User: The target is ribosome-binding factor A from Blattabacterium cuenoti: MNVLKKKKLLSILYIEMSQILNEDMRNNYCIQNLKNVIVTLIKIDMSSDINSMKIYIKIYPIFDKKIENFIVLRSNIYRKLLSKNLRYYVKKIPKLYFHVFNN

The starting binder is a nanobody, numbered sequentially along its chain: DVQLQESGGGSVQAGGSLTLSCTASGLTLGLPPMGWYRQAPGKERELIATINIFGNTYYKDSVQGRFIITRDNTGDNTKSTVTLQMNRLKPEDTAVYYCNTIDAGTGKETWGQGTRVTVSS

The predicted pose of the binder on its target:
Amino acid sequence: MNVLKKKKLLSILYIEMSQILNEDMRNNYCIQNLKNVIVTLIKIDMSSDINSMKIYIKIYPIFDKKIENFIVLRSNIYRKLLSKNLRYYVKKIPKLYFHVFNN
Amino acid sequence: DVQLQESGGGSVQAGGSLTLSCTASGLTLGLPPMGWYRQAPGKERELIATINIFGNTYYKDSVQGRFIITRDNTGDNTKSTVTLQMNRLKPEDTAVYYCNTIDAGTGKETWGQGTRVTVSS
Repeated sequence: MNVLKKKKLLSILYIEMSQILNEDMRNNYCIQNLKNVIVTLIKIDMSSDINSMKIYIKIYPIFDKKIENFIVLRSNIYRKLLSKNLRYYVKKIPKLYFHVFNN
Repeated sequence: DVQLQESGGGSVQAGGSLTLSCTASGLTLGLPPMGWYRQAPGKERELIATINIFGNTYYKDSVQGRFIITRDNTGDNTKSTVTLQMNRLKPEDTAVYYCNTIDAGTGKETWGQGTRVTVSS
């Protein structure tokens, strides 16, 4: 994959993964626990063989382990949601590994 | 490289209002998360407001209801501008205010030079 095609793919992934996380937290996490908290995607590192992606997330204002656990437990759901948009760009959908910054 | 241009600030009496602006340029990927921090003399820098790509906001309790962060997404995807409207200012709001962004592509954090806000009683 050339540099321009990789850059375009990462841009698409950033937007799509950010949207998936935003909607999942709003719809499926207890809203009382999300009061005055936002979950933000920071970057995506894709492996050279495109078999895995490391997804870096920061929680504002401060790290929350319950939110980290919620996201990690749902990684396969996020992979399936992401696959609908990725099939035009990749032959195999990467496995997702989340890194949530602990401030 | 990402660059931040801050504007606004100055001196105002308690109860007054000020507006800060911050424009990020040189972005790698779209609309980055952007926020405002402040540092009063002898204190650590603290997060006061942030806004994500979708317009979701966080406010520190001490500024909730008085400060409003907004993002201006007009036209140009190479720039991102956020505005902090600061109302009903108190002497405790006196600080240097820093704009902050994290570039979505690189993960690199960039800080503004800082904008002094002085609120006199």

Where do they meet?

Reply: The site spans a target helix, including Y14, S18 and N22, strands bearing I38, T40, I42 and Y60, and loop residues N36 and P61. All structures and effects on binding here are computed, not measured, and come from how a model rates each predicted interface. Each mutant is compared with the reference, the best design so far.

User: Binder G107, in CDR3, only grazes target I42 and K43. By your best estimate, does G107→D strengthen, weaken or preserve binding?

Reply: Preserves it, by this estimate, so the reference stays. The aspartate forms a salt bridge with target K43 and meets target F101. Binder L29 and A104 lose their helix contacts, which may cancel the gain.

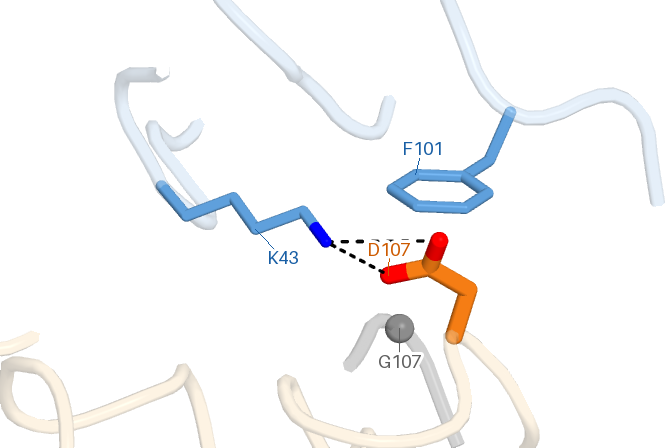
G107→D beside target K43 and F101, with the old side chain gray, the new one orange and target residues blue. Only one of the repeated predictions is pictured each time, with dashes for its possible hydrogen bonds; the text counts only contacts that most of the models share.

User: Binder F54, in CDR2, rests against target S18, Q19 and N22. True or false: with F54→W, the mutant binds less well than the reference.

Reply: False; it is predicted to bind about as well, and F54 stays. Tryptophan covers the same residues and hydrogen-bonds to the target's S18 backbone, but the larger ring apparently offers no net benefit.

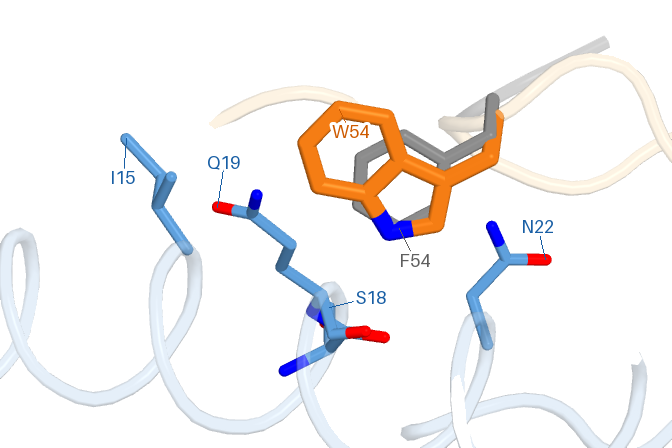
F54→W with target I15, S18, Q19 and N22.

User: In CDR1, binder L29 touches target S11, while G105 in CDR3 has no steady partner. What do L29→E, G105→D and F54→L, at that same helix contact, do to affinity?

Reply: They reduce predicted affinity and are dropped. The model cannot place this mutant reliably, so there are no contacts to explain the loss or single out a replacement.

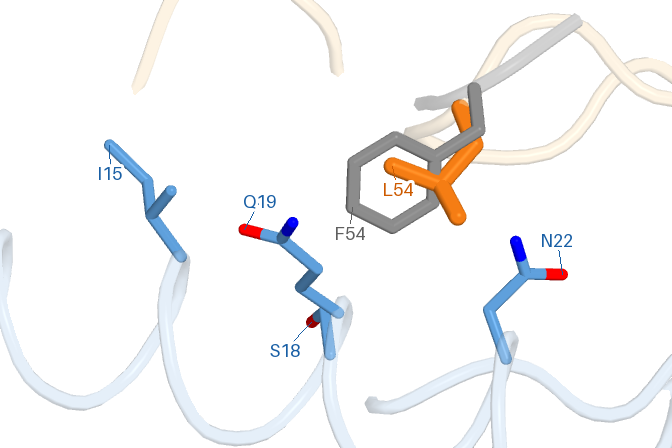
F54→L laid onto the reference pose, with target I15, S18, Q19 and N22.

User: Binder N56, in CDR2, hydrogen-bonds to target N22 and R26, and D103 in CDR3 brushes target I42. What is your estimate for N56→D and D103→E, with L29→Y beside target S11?

Reply: Much weaker binding, by this estimate, and none is kept. Aspartate might seem a natural partner for arginine, but no dependable pose emerges and the cause remains open.

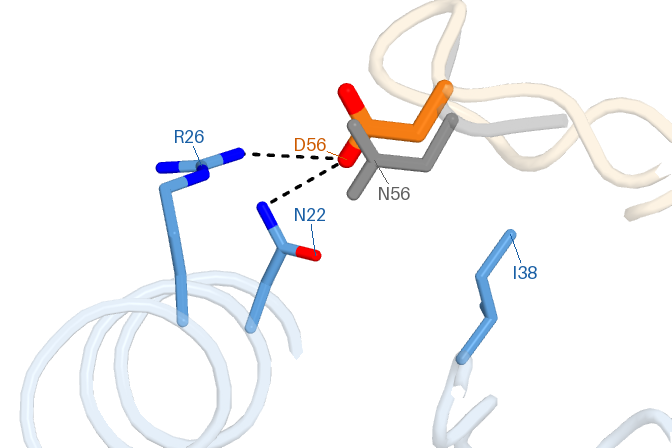
N56→D with target N22, R26 and I38.

User: Binder T50, in CDR2, lies against target I38 and Y60. True or false: T50→S with N56→L and G107→D binds less well than the reference.

Reply: True, far less well in the prediction, so it is set aside. Its placement is uncertain too. G107→D was neutral alone, so suspicion falls on losing threonine's methyl group, asparagine's hydrogen bonding, or both.

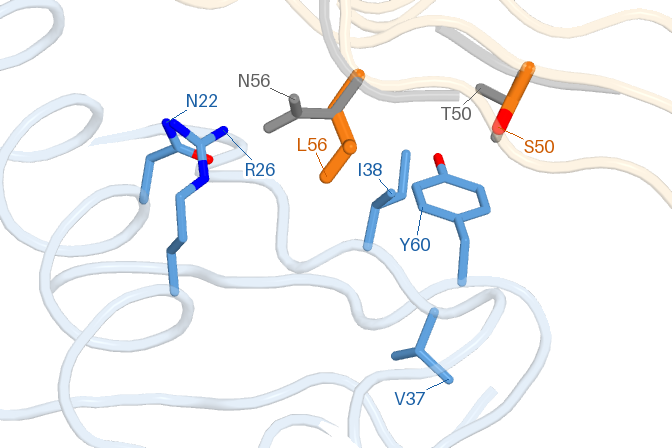
N56→L and T50→S laid onto the reference pose, with target N22, R26, I38 and Y60.

User: Binder P33, in CDR1, touches target T40. What does P33→V do to affinity?

Reply: Raises it, as modelled, and this mutant becomes the reference. Valine reaches target Y60. Its branched, nonpolar side chain probably suits that aromatic surface, though removing proline also frees the backbone.

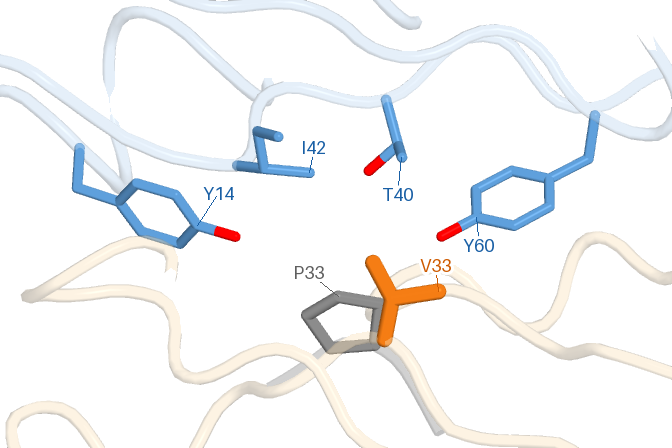
P33→V with target Y14, T40, I42 and Y60.

User: Binder T57, in CDR2, sits at the fringe of target N36 and I38. Would you expect T57→S to strengthen, weaken or preserve binding?

Reply: Weaken it, by this estimate, so T57 stays. Serine still skims target I38, and such faint contacts explain little. Threonine's branching may help hold the binder's local shape.

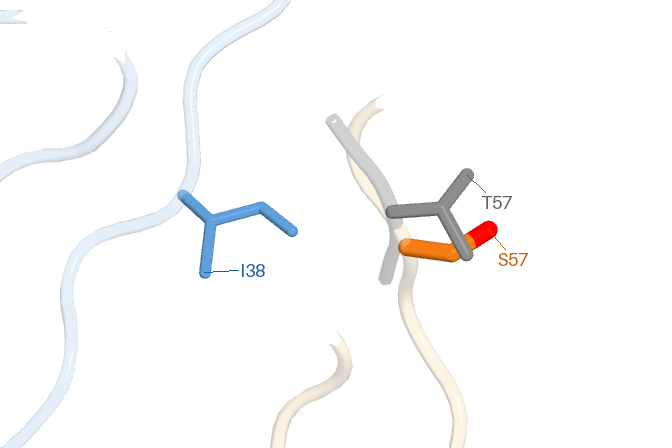
T57→S with target I38.

User: Binder F54 still faces target S18, Q19 and N22. True or false: F54→V leaves the binder worse off than the reference.

Reply: False; it is predicted to bind better and becomes the reference. Valine contacts target I15, S18 and Q19. Binder L29 now reaches target K7, while binder N52 meets target T40 and hydrogen-bonds to the V39 backbone. The compact side chain may let CDR2 settle closer.

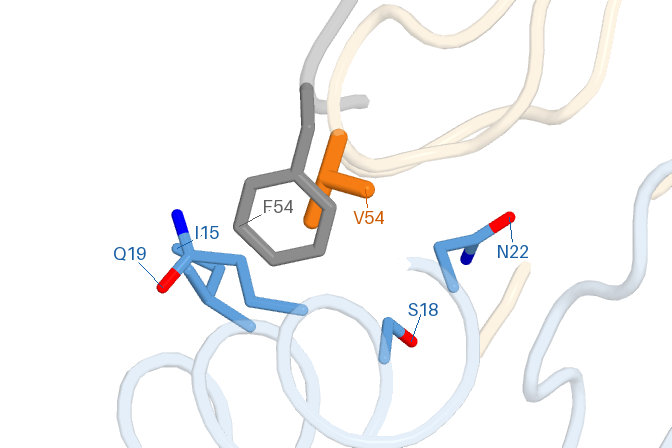
F54→V with target I15, S18, Q19 and N22.

User: Next door, binder I53 touches target Y14 and S18. What does I53→L do to affinity?

Reply: Reduces it, in the model, so I53 stays. Leucine keeps both partners and adds target L41, but binder Y58 and Y59 lose target N36, and binder L29 loses target L10. A different branch point seems to disturb distant contacts.

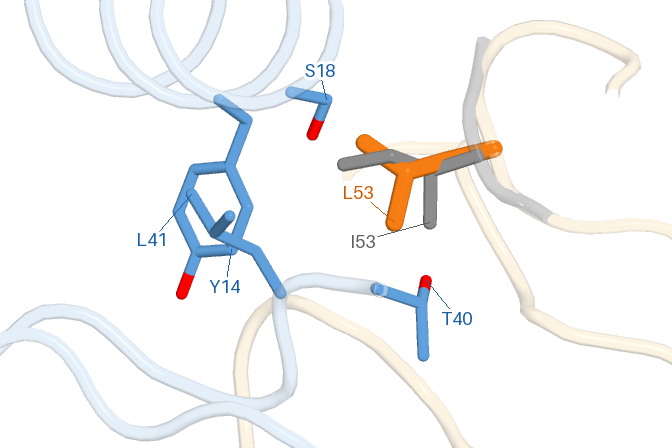
I53→L with target Y14, S18, T40 and L41.

User: Binder L31, in CDR1, lies along target S11, Y14 and I15. What is your best estimate for L31→I?

Reply: Weaker binding, by this estimate; L31 remains. Isoleucine makes no lasting target contact, binder L29 loses target K7 and L10, and binder N52 loses its bond to target V39. Branching near the backbone may reshape the loop.

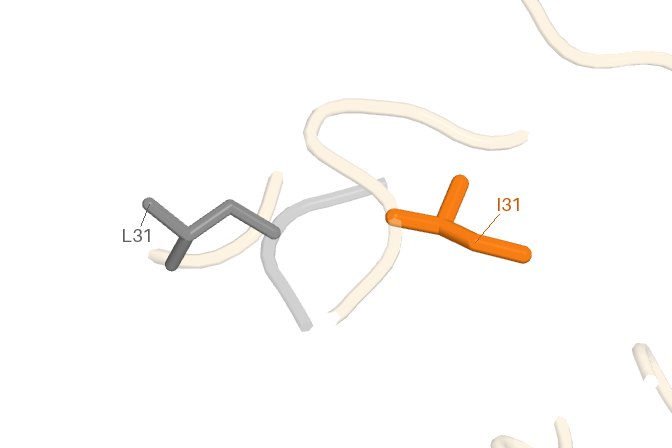
L31→I, with no target residue close enough to be drawn.

User: Binder V54 contacts target I15, S18 and Q19, and binder N56 leans on target N22. True or false: combining V54→F, N56→D and that same L31→I weakens binding.

Reply: True, as predicted, and the reference stands. Aspartate hydrogen-bonds to target N22 and forms a salt bridge with R26. But isoleucine again disengages, and phenylalanine undoes an earlier gain. Those two could account for the loss, leaving aspartate's own effect unknown.

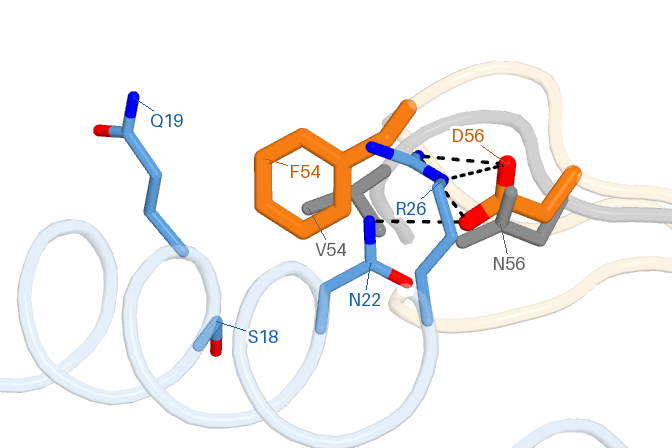
V54→F and N56→D with target S18, Q19, N22 and R26.

User: Binder T28, in CDR1, has a backbone hydrogen bond with target K7. What does T28→M do to affinity?

Reply: Lowers the computed affinity, so T28 stays. Methionine finds no stable partner, binder L29 loses target K7 and L10, and binder L31 loses target Y14. Threonine probably helps position this loop against the helix.

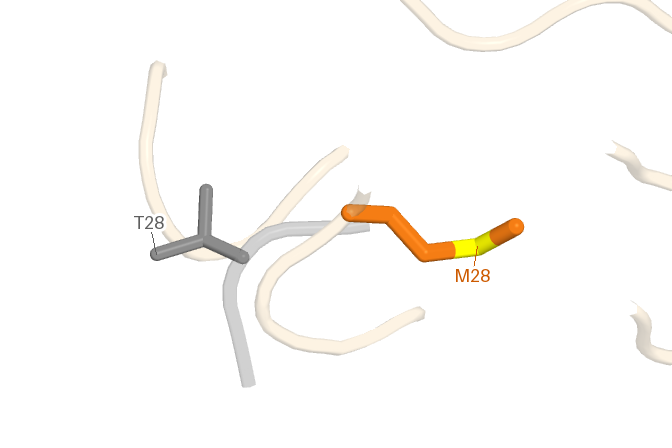
T28→M, with no target residue near enough to show.

User: Binder L29 touches target K7, L10 and Y14, while G30 has no regular partner. Binder N52 contacts target I38 and T40 and hydrogen-bonds to N22 and the V39 backbone. Do L29→F, G30→L and N52→Q strengthen, weaken or preserve binding?

Reply: Strengthen it, by this estimate, and all three enter the reference. Phenylalanine meets target L10 and S11, and the new leucine takes up target Y14 as binder L31 and I53 let go. Glutamine keeps asparagine's hydrogen bonds and adds one to target T40. Nonpolar cover on the helix and longer polar reach could both help, but neither is isolated.

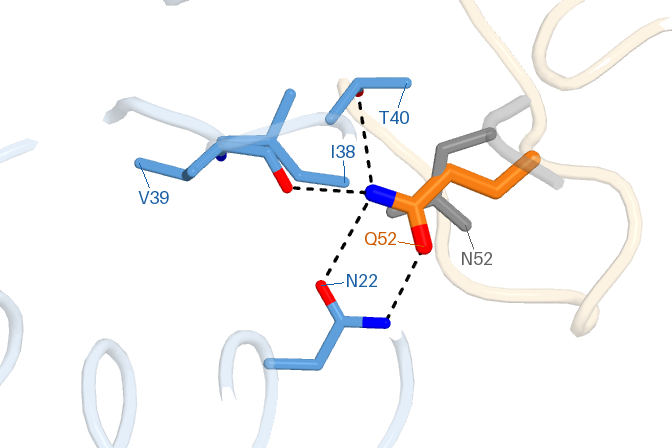
N52→Q with target N22, I38, V39 and T40.

User: Binder I53 now only grazes target I15. True or false: with I53→V, binding falls below the reference.

Reply: True, and the predicted drop is large, so I53 stays. Valine touches target Y14, but binder P32 loses target I42, V33 loses target Y60, and Q52 loses its bond to target N22. Given the leucine result too, isoleucine's exact shape seems to support the surrounding contacts.

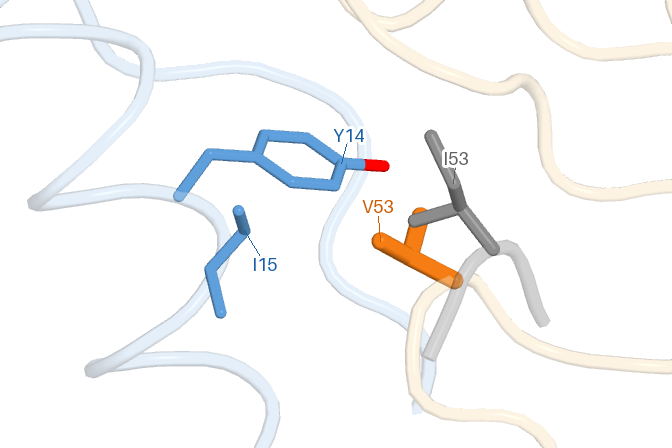
I53→V with target Y14 and I15.

User: Binder Q52 hydrogen-bonds to target N22, T40 and the V39 backbone. What does Q52→D do to affinity?

Reply: Reduces predicted affinity, so Q52 stays. Aspartate loses those bonds and only skims target S18, N22 and T40. It is shorter and lacks the amide hydrogen donor that both asparagine and glutamine offer, which likely matters here.

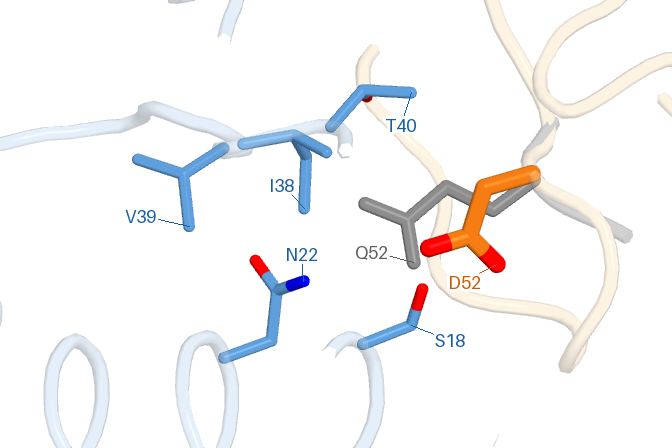
Q52→D with target S18, N22, I38, V39 and T40.

User: Binder T50 touches target Y60, while binder T57 and G107 brush target I38 and K43, respectively. What would you estimate for T50→R, T57→S and G107→V together?

Reply: Much weaker binding, by this estimate; none is carried forward. Arginine still meets target Y60, serine stays marginal, and valine reaches target I42, K43 and F101. However, binder P32, V33 and V54 lose target I42, Y60 and I15, respectively. Arginine may crowd the strands, but T57→S was already unfavorable alone, so the blame is unclear.

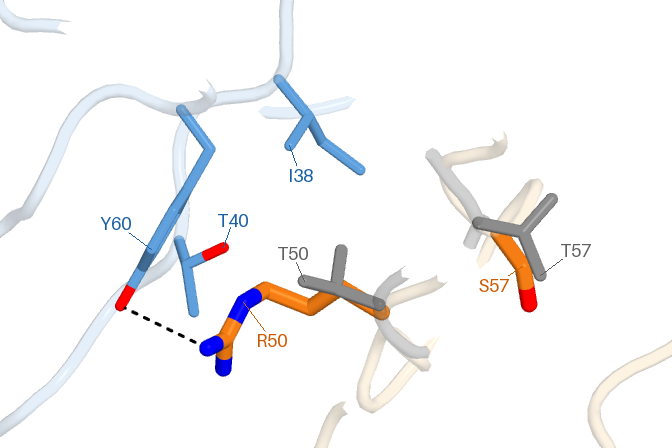
T50→R and T57→S with target I38, T40 and Y60.

User: Binder F29 contacts target L10 and S11, A104 in CDR3 contacts target Y14, and G107 remains near target K43. True or false: F29→L, A104→M and G107→S give weaker binding than the reference.

Reply: True, the mutant is predicted to bind less well and is dropped. Methionine spans target Y14, K43 and I44, serine hardly engages, and leucine shifts to target K7. Losing the ring against target L10 and S11 may outweigh methionine's reach, though the replacements cannot be separated.

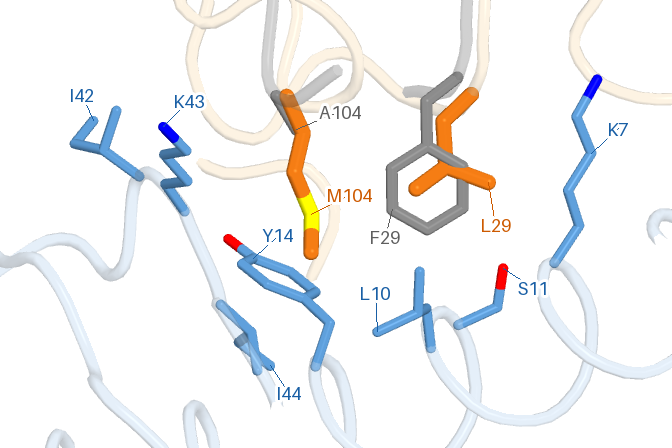
A104→M and F29→L with target K7, L10, S11, Y14, I42, K43 and I44.

User: Which design comes out best overall?

Reply: The one carrying L29→F, G30→L, P33→V, N52→Q and F54→V. It has a confidently modelled interface and is predicted to bind far better than the start.

Its sequence is: DVQLQESGGGSVQAGGSLTLSCTASGLTFLLPVMGWYRQAPGKERELIATIQIVGNTYYKDSVQGRFIITRDNTGDNTKSTVTLQMNRLKPEDTAVYYCNTIDAGTGKETWGQGTRVTVSS

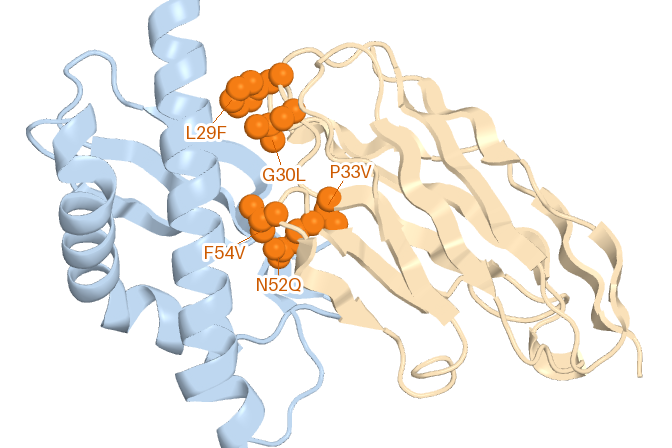
The whole final complex, with the target pale blue, the binder pale orange and side chains that differ from the start as orange spheres.

User: What does this target want from a binder?

Reply: The predictions favor nonpolar side chains along the target helix: binder F29 at L10 and S11, binder L30, P32 and A104 around Y14, and a compact valine at binder 54 against I15 and S18. On the strands, they favor binder V33 at target T40 and Y60, with binder L47 and T50 also meeting Y60 and binder I102 meeting I42.

Between helix and strand, they favor an amide at binder 52, where glutamine links target N22, T40 and the V39 backbone. Binder N56 also bonds to target N22, binder Y58, Y59 and D61 hold target N36, and binder E109 pairs with target K58.

They favor keeping binder T28, L31, I53 and T57, and avoiding aspartate at 52 or an aromatic ring at 54. Even conservative replacements can unsettle contacts elsewhere, and a new salt bridge or extra contact need not improve predicted binding.